Side-chain swaps in a minibinder against a YEATS domain

A loop tyrosine, followed in the chain by an alanine and a glycine, marked the site studied on the target, a YEATS domain-containing protein from Bilateria. All structures and binding effects described here were predicted by computation, and none was measured in an experiment.

Target sequence: MSVVVKIELGHNAIEKDKPTKEGYTHDWNVFVRGPNGCAIEHFIEKVVFHLHESFPKPKRVKKEPPYSVAESGYAGFTMPIDVYFRTKEEPKKVKYIYDLYLRVGHAVNNIRLEKLTFQNPLEDFRKKLLLAGGVNILNYAFPLYSEMHYLPLGPIFTKNA

Starting binder, 63 residues: RIEIVRMVYNDDNRTADVTFYFYLPDGSRLSLILELPATMSEEEAIRAARRRSSHFEALLRAR

Backbone model:
């Protein structure tokens, strides 16, 4: 029995009325959250946001909700985001590449929905997934080299991967 | 150093959301999205982006 769970990655950005002395033109926040308030902390150990190297302490670790980082900046950049699972099995995490983009003169409110499928999770982890709003589904047959076209959107995590 | 990577047209007001990449000497790739008139030439669009980005290198050195 597999479990599918959903998470949202997203960001908000707004241009400041006037740039700061440092030249910062925007305020933004980036987040990982459960759709409709689902308690994803049940299966997520921590979220790591890798900010652009120009930021002080660019590795931002959030071990509990809200999994969010707020900063000021002057341009968009690509942000790796690591989501760590509360599991004894591999894989322990998934890595996303998030486009933290800024618009001049307009607010940004972006949400990127991601589905995660865990095939035959151990019972302890299955319970955590269900508490986070996960739903049981029929197992996918996952042949060695084929049938990827029939998998749900987002990464698939299996035992003995 | 400035590349147009995407245009998304808005028919309602005859504009486009133009995504620019800025490639800096330190290897950084930064981005901005500007809403520009759909009739604007590529040269004019790049010029608008360059005016916005003129300070990026100085800001990087200040950090």
């Amino acid at each position: 029995m597999s479990v599918v769970v959903k998470i949202e990655l997203g960001h908000n950005a707004i241009e400041k009325d006037k740039p700061t002395k440092e030249g910062y033109t925007h305020d933004w926040n980036v987040f990982v959250r459960g759709p409709n308030g689902c308690a994803i902390e049940h299966f997520i150990e921590k979220v790591v946001f890798h900010l652009h190297e120009s930021f002080p302490k660019p590795k931002r670790v959030k071990k509990e909700p809200p999994y969010s980082v707020a900063e000021s900046g002057y341009a968009g950049f690509t942000m790796p985001i690591d989501v760590y699972f509360r599991t004894k099995e591999e894989p322990k995490k998934v890595k996303y590449i998030y486009d933290l983009y800024l618009r001049v003169g307009h607010a940004v409110n972006n949400i990127r929905l991601e589905k995660l499928t865990f095939q035959n999770p151990l019972e302890d982890f299955r319970k955590k997934l269900l508490l986070a709003g996960g739903v049981n589904i029929l197992n996918y047959a996952f042949p060695l080299y084929s049938e990827m076209h029939y998998l749900p959107l987002g990464p698939i995590f299996t035992k003995n991967a | 150093r400035i590349e147009i990577v995407r245009m998304v047209y808005n028919d309602d007001n005859r504009t486009a959301d133009v995504t620019f990449y800025f490639y800096l000497p330190d290897g950084s790739r930064l981005s901005l999205i500007l809403e520009l008139p759909a009739t604007m030439s590529e040269e004019e669009a790049i010029r608008a982006a360059r005016r916005r980005s003129s300070h990026f290198e100085a800001l990087l050195r200040a950090r």

In the starting model, the binder's third strand made backbone hydrogen bonds with the target, from Ser31 to target Gly76 and from Ile33 to target Leu102 and Val104. The binder's helix laid Phe56 and Leu59 against the loop tyrosine, Tyr74. Salt bridges joined binder Asp17 to target Arg103 and binder Arg52 to target Glu15. A script chose the swaps, and each candidate was built on and compared with the best design so far, called the baseline.

The first candidate carried p.Arg63Trp at the binder's C terminus, where arginine had touched target Tyr24 and Ser54 and hydrogen-bonded to Tyr24 and the Ser54 backbone. It was predicted to be on par with the baseline and was not kept. Tryptophan found no lasting contact, suggesting that the terminal arginine's interactions contributed little.

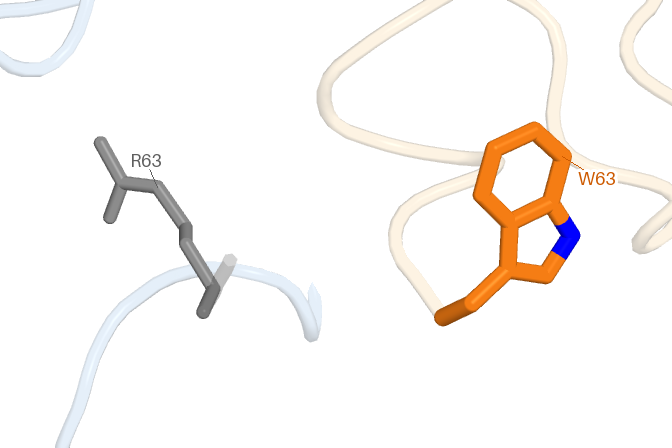
The p.Arg63Trp swap, with the old binder laid onto the new pose, the old side chain gray and the new one orange; target residues, blue in close-ups, are too distant to appear. The close-ups each come from a single predicted structure, whose polar contacts are dashed; the text counts only contacts that most of the models share.

The swaps p.Leu32Ala and p.Glu35Ile were made together in the third strand. Leu32 had rested on target Val104, and Glu35 had lain against target His106 and hydrogen-bonded to it. The sequence containing both was predicted to bind far more loosely and was discarded. No reliable bound arrangement emerged. Either the smaller hydrophobic surface or the loss of a hydrogen-bond acceptor could have been responsible.

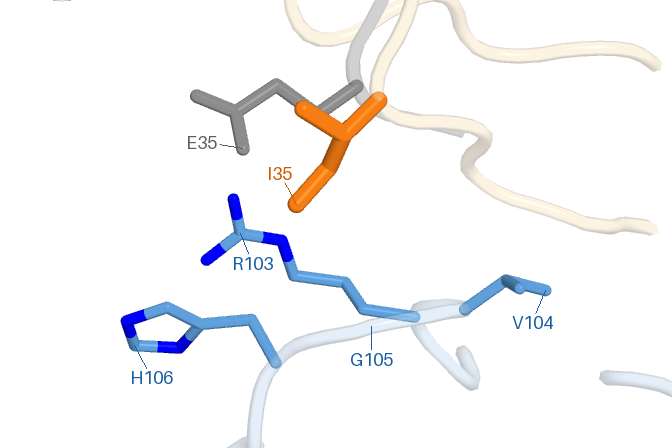
The p.Glu35Ile swap beside target Arg103, Val104, Gly105 and His106.

Another candidate combined p.Ser31Tyr and p.Glu35His, replacing the strand residues that met target Gly76 and His106, respectively. Following these swaps, the binder was expected to bind much more weakly, and the baseline stood. The complex could not be modelled with confidence. A tyrosine ring may have crowded the paired backbones, although its effect could not be separated from that of the histidine.

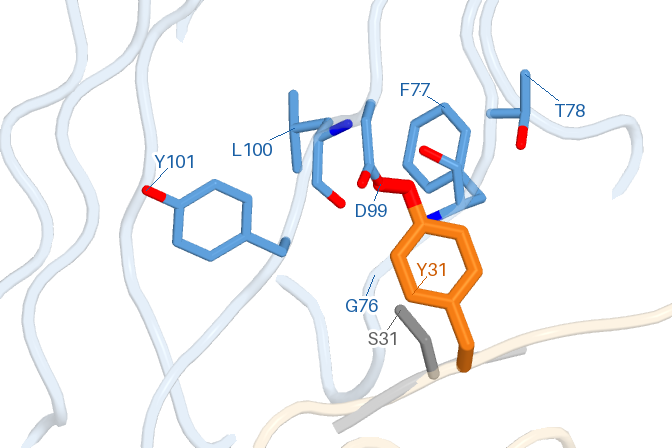
The p.Ser31Tyr swap with target Gly76 to Thr78 and Asp99 to Tyr101.

In the same strand, p.Ser31Asn was paired with p.Ile33Val. Both original residues had bonded to the target through their backbones, and Ile33 had also leaned on target Tyr101 and Arg103. When evaluated, the pair helped predicted binding, and this candidate became the baseline. The backbone pairing survived, while Asn31 added packing against target Gly76 and Tyr101 and hydrogen bonds to the backbone of target Leu100 and Leu102. Val33 still touched Arg103 but no longer Tyr101. A short amide is well suited to satisfying exposed backbone groups, a plausible source of the gain, but neither swap was tested alone.

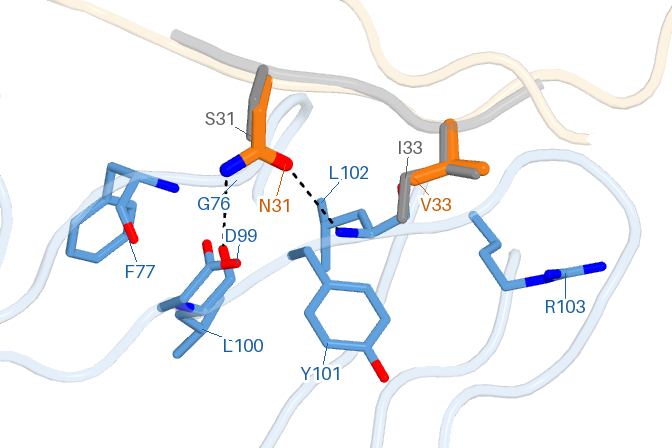
The p.Ser31Asn and p.Ile33Val swaps with target Gly76, Phe77 and Asp99 to Arg103.

Next, p.Asn31Val replaced the asparagine that linked target Gly76 with the stretch from Leu100 to Leu102. The result was predicted to be a far poorer binder than the baseline, so Asn31 stayed. No dependable pose was found. Valine favors strands, but its branched, nonpolar side chain cannot form hydrogen bonds and probably fitted badly among the target's backbone groups.

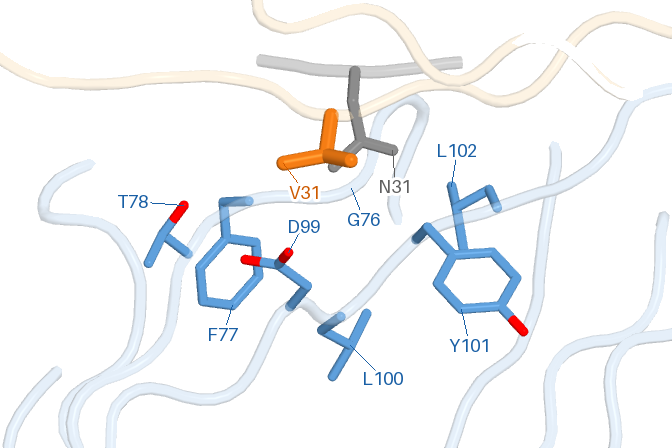
The p.Asn31Val swap with target Gly76 to Thr78 and Asp99 to Leu102.

The swap p.Asn31Trp put a large aromatic group where asparagine had nestled against target Gly76 and Tyr101. This sequence was computed to bind much more loosely and was set aside. Its placement on the target was uncertain. Together with the valine and tyrosine candidates, it suggested a confined position suited to small polar side chains.

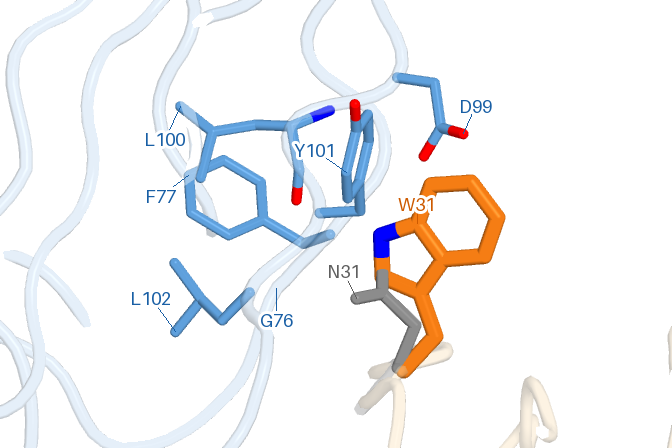
The p.Asn31Trp variant laid onto the earlier design's pose, with target Gly76, Phe77 and Asp99 to Leu102.

At the C terminus, p.Arg63Ile removed an arginine that, in this baseline, hydrogen-bonded to target Tyr24 and lay against Tyr24, Ser54 and Phe55. Following the swap, the binder was predicted to bind about as strongly as before, and the baseline was unchanged. Isoleucine only grazed Tyr24 and Ser54. As with tryptophan, the lost contacts seemed dispensable, perhaps because chain ends tend to be mobile.

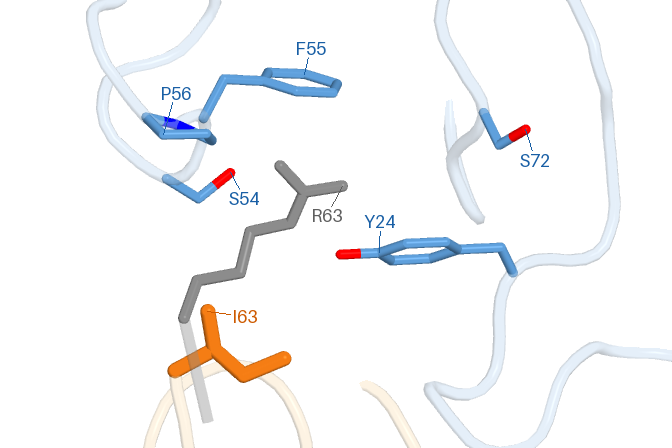
The p.Arg63Ile swap near target Tyr24, Ser54, Phe55, Pro56 and Ser72.

The swap p.Leu30Met altered a third-strand residue seated on target Tyr74 and Ala75. It hurt computed binding severely and was not retained. Methionine kept both contacts and also reached target His52, but binder Asn31 lost its hydrogen bond to the target Leu100 backbone. The longer, more flexible chain may have fitted less snugly and shifted the strand, outweighing the added contact.

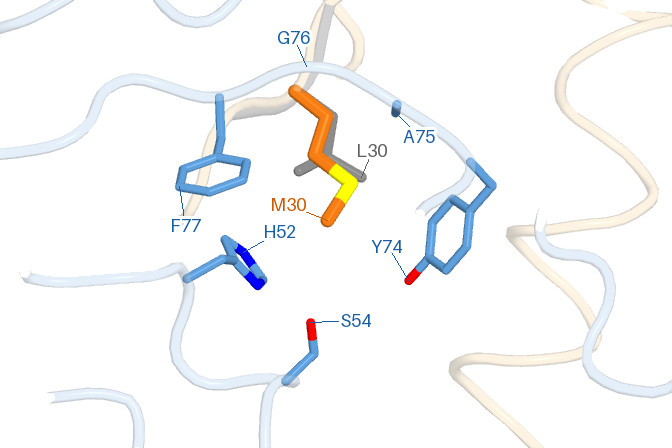
The p.Leu30Met swap with target His52, Ser54 and Tyr74 to Phe77.

With p.Leu30Glu, an acidic side chain replaced the same leucine against target Tyr74 and Ala75. The prediction was for a much poorer binder, and leucine was kept. The candidate had no trustworthy pose. Burying a carboxylate on a largely nonpolar patch would probably have cost it its water without adequate compensation.

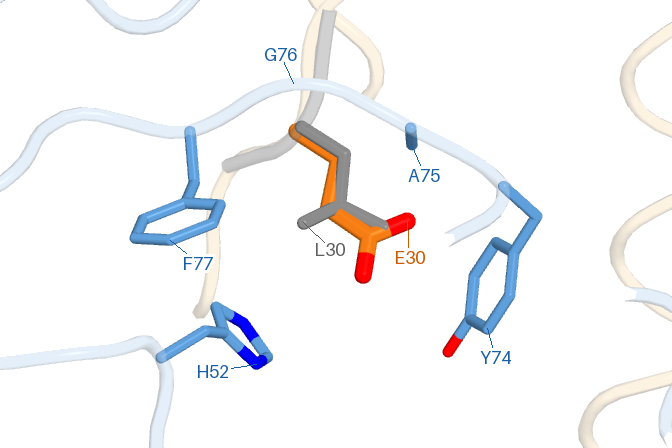
The p.Leu30Glu swap with target His52 and Tyr74 to Phe77.

In the binder's helix, p.His55Arg replaced a histidine that had no persistent target contact. The sequence containing it was predicted to bind more tightly and became the baseline. Arginine merely brushed target Gly23. Its greater helix propensity or its charge near target Glu22 might have helped, but so faint a contact did not explain the gain.

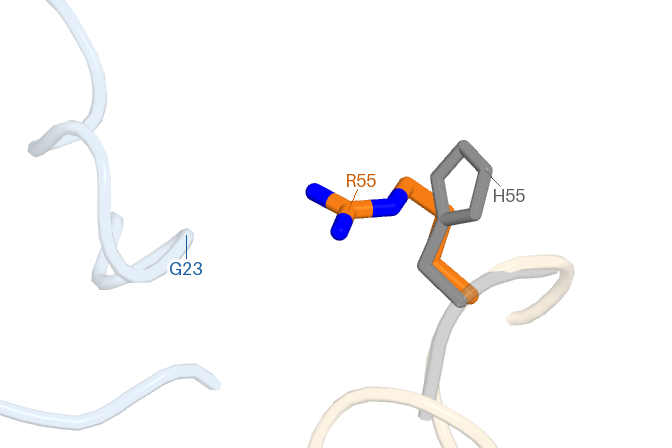
The p.His55Arg swap near target Gly23.

The swap p.Pro25Glu changed a binder loop residue that had not engaged the target in any stable way. Following it, the binder was expected to bind more strongly, and the swap was carried forward. Glu25 likewise had no regular partner on the target, so the contacts offered no explanation. An effect on the loop's own conformation was possible.

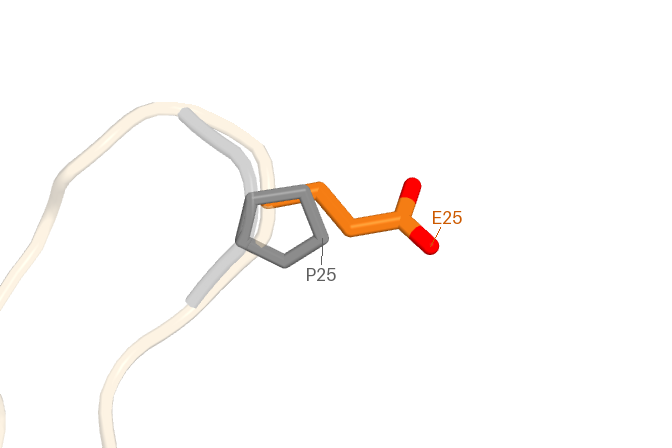
The p.Pro25Glu swap, with no target residue near enough to be drawn.

The helix swap p.Phe56Val removed a ring that had covered target Tyr74 and Ala75. On evaluation it greatly hurt predicted binding and was rejected. Valine reached only Tyr74. Elsewhere, binder Leu30 traded target Tyr74 for His52, binder Leu32 left target Val104, and binder Arg63 no longer lay against target Tyr24. The ring therefore appeared to support packing well beyond its own contacts.

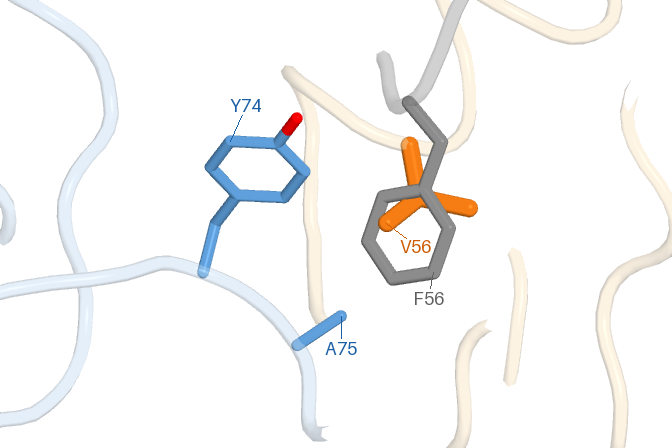
The p.Phe56Val swap with target Tyr74 and Ala75.

In the second strand, p.Asp17Glu lengthened the side chain that formed a salt bridge with target Arg103. This candidate was modelled as roughly on par with the baseline, and Asp17 remained. Glutamate preserved the bridge, presumably because the flexible arginine could meet a carboxylate at either distance.

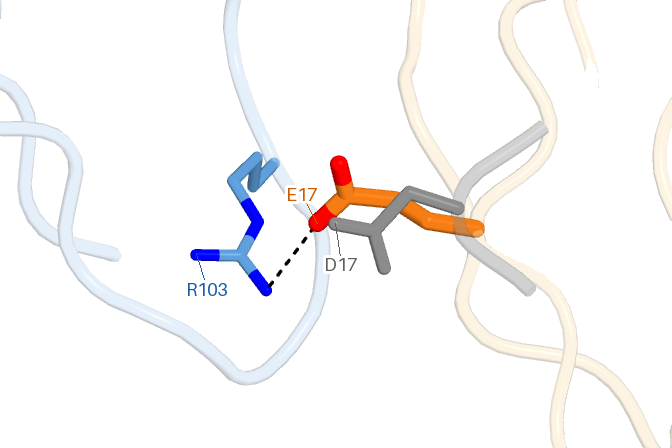
The p.Asp17Glu swap with target Arg103.

The next candidate joined p.Asp26Ser with p.Val33Ile. Asp26, in a binder loop, had sat near the like charge of target Glu53, while Val33 had touched target Arg103 and paired with Leu102 and Val104. The sequence was predicted to bind more loosely and was dropped. Ser26 made no sustained contact, Ile33 kept the pairing and regained target Tyr101, and binder Ser28 lost its packing against target His52. Any relief of charge repulsion was apparently outweighed, whether by an altered loop or by the bulkier isoleucine.

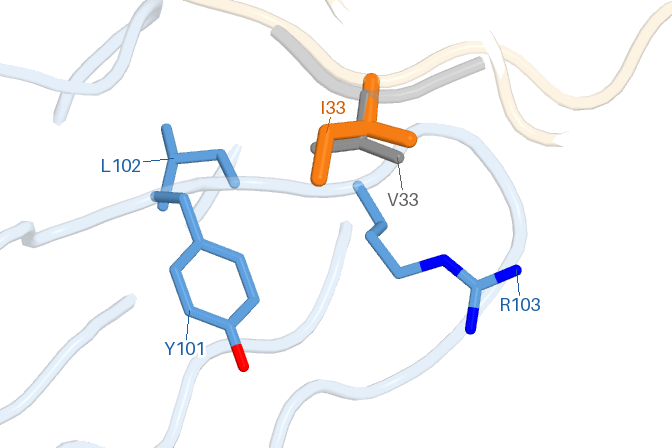
The p.Val33Ile swap with target Tyr101, Leu102 and Arg103.

The swap p.Leu30Gly deleted the side chain that lay on target Tyr74 and Ala75. Afterwards the binder was computed to bind far more weakly, and the baseline was retained. No well-defined complex was obtained. Glycine probably left a gap and loosened the strand. With the methionine and glutamate results, this pointed to a need for both leucine's shape and its hydrophobicity.

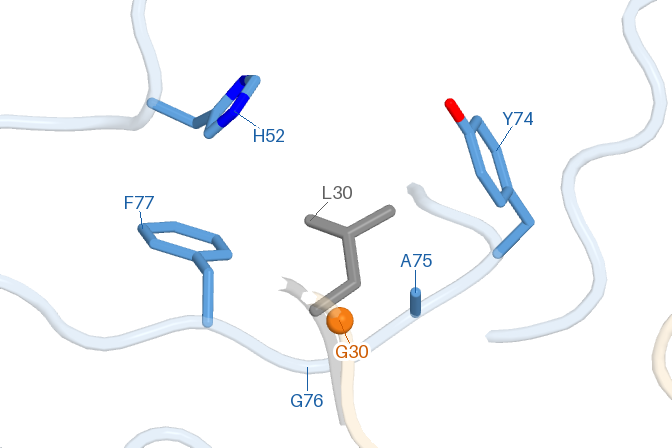
The p.Leu30Gly swap with target His52 and Tyr74 to Phe77.

The swaps p.Leu32Tyr and p.Phe56Leu changed the strand residue touching target Val104 and the helix residue touching target Tyr74 and Ala75. Together they badly hurt predicted binding, and neither was kept. The binder could not be placed reliably. Tyrosine may have been too large for its position, or leucine too small to stand in for the ring, or both.

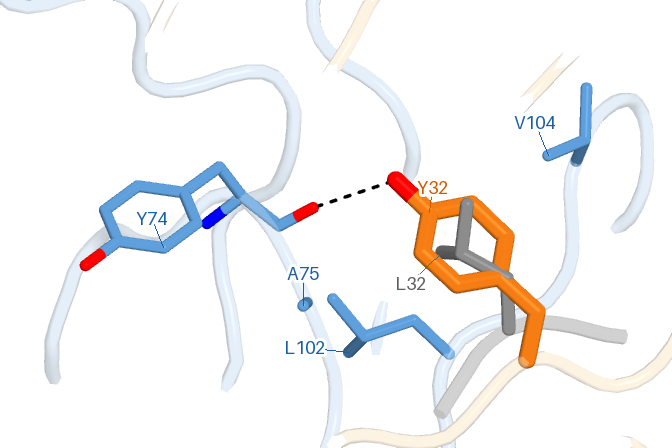
The p.Leu32Tyr swap with target Tyr74, Ala75, Leu102 and Val104.

At the start of the first strand, p.Arg1Met replaced an arginine with no consistent target contact. The candidate was predicted to be a better binder than the baseline and took its place. Methionine made no such contact either. The swap removed a positive charge, but nothing at the interface accounted for the improvement.

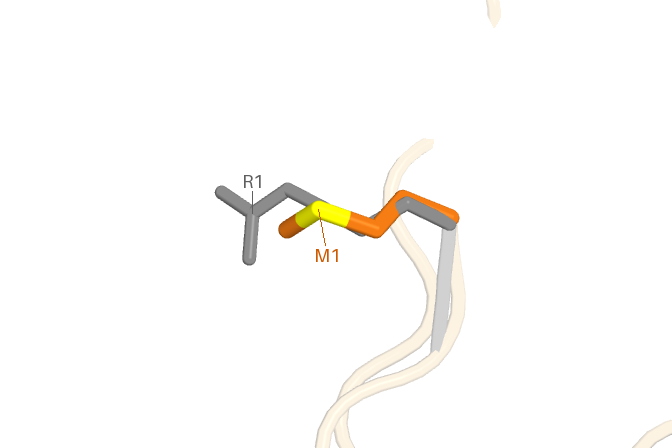
The p.Arg1Met swap, with no target residue within drawing distance.

In the helix, p.Phe56Ser was combined with p.Leu60Phe. Phe56 had pressed on target Tyr74 and Ala75, whereas Leu60 had only skimmed target His52, Ser54 and Tyr74. The sequence containing both was expected to bind far more loosely and was not adopted. Ser56 and Phe60 each touched Tyr74, but neither reached Ala75, and binder Leu32 lost target Val104. This resembled p.Phe56Val and suggested that a ring one turn along was no substitute, although Phe60 may have carried its own cost.

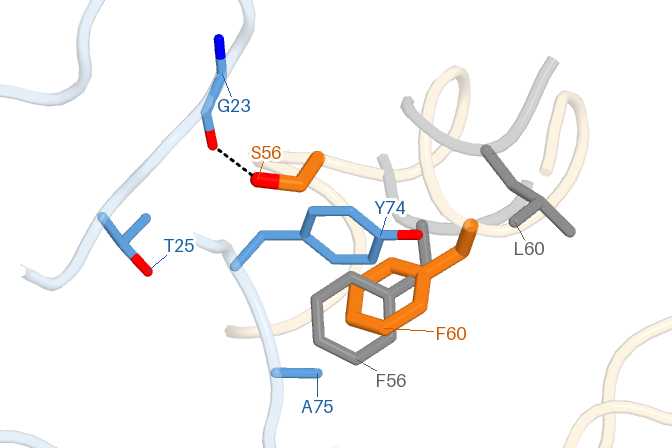
The p.Leu60Phe and p.Phe56Ser swaps, with the old binder laid onto the new pose, beside target Gly23, Thr25, Tyr74 and Ala75.

The swap p.Leu59Thr changed a helix residue that had rested against target Gly23 and Tyr74. Following it, the binder was predicted to bind much more weakly, and Leu59 stayed. Threonine still touched Tyr74 and hydrogen-bonded to the backbone of target Glu22, but lost Gly23. The new bond probably could not repay the reduced nonpolar surface and threonine's poorer fit in a helix.

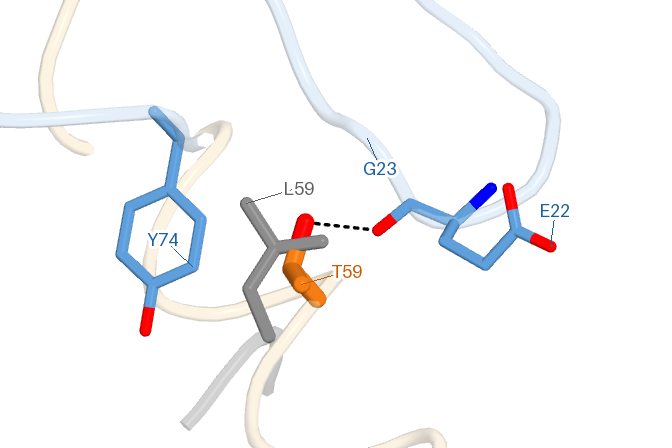
The p.Leu59Thr swap with target Glu22, Gly23 and Tyr74.

The best design overall carried p.Arg1Met, p.Pro25Glu, p.Ser31Asn, p.Ile33Val and p.His55Arg. It was predicted to bind far better than the starting binder, and its interface was modelled with confidence.

Final binder: MIEIVRMVYNDDNRTADVTFYFYLEDGSRLNLVLELPATMSEEEAIRAARRRSSRFEALLRAR

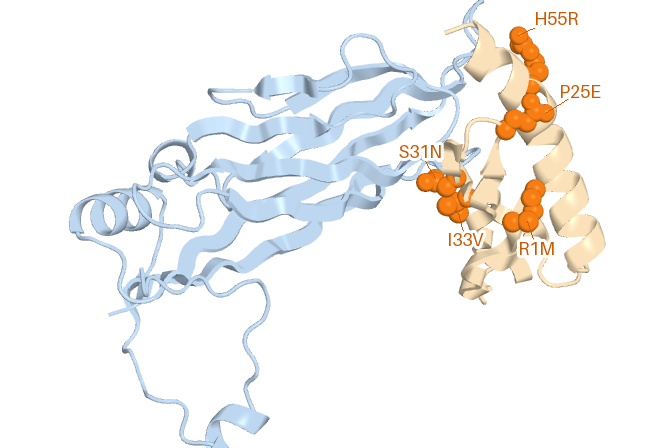
The whole final complex, with the target pale blue, the binder pale orange and side chains that differ from the start shown as orange spheres.

For this target, the predictions favored a binder strand whose backbone paired with target Gly76, Leu102 and Val104. Asparagine at binder position 31 and valine at 33 were favored as a pair, with the asparagine also hydrogen-bonding to the target Leu102 backbone in the final model. Around target Tyr74, they favored closely fitted hydrophobic side chains: leucine at 30, phenylalanine at 56 and leucine at 59. Binder Leu32 on target Val104 and binder Glu35 on target His106 seemed worth keeping, although both were changed only in double swaps. The hydrogen bonds from binder Ser28 to target His52 and from binder Arg29 to target Thr78 persisted but were never tested directly.

The predictions tolerated either acidic residue at binder position 17, opposite target Arg103, and varied side chains at 63. They also favored Met1, Glu25 and Arg55 in the binder, for reasons the contacts left open. They disfavored bulky or branched nonpolar residues at 31, a charged, more flexible or absent side chain at 30, and smaller residues at 56 or 59, even where the replacement made a new contact or hydrogen bond.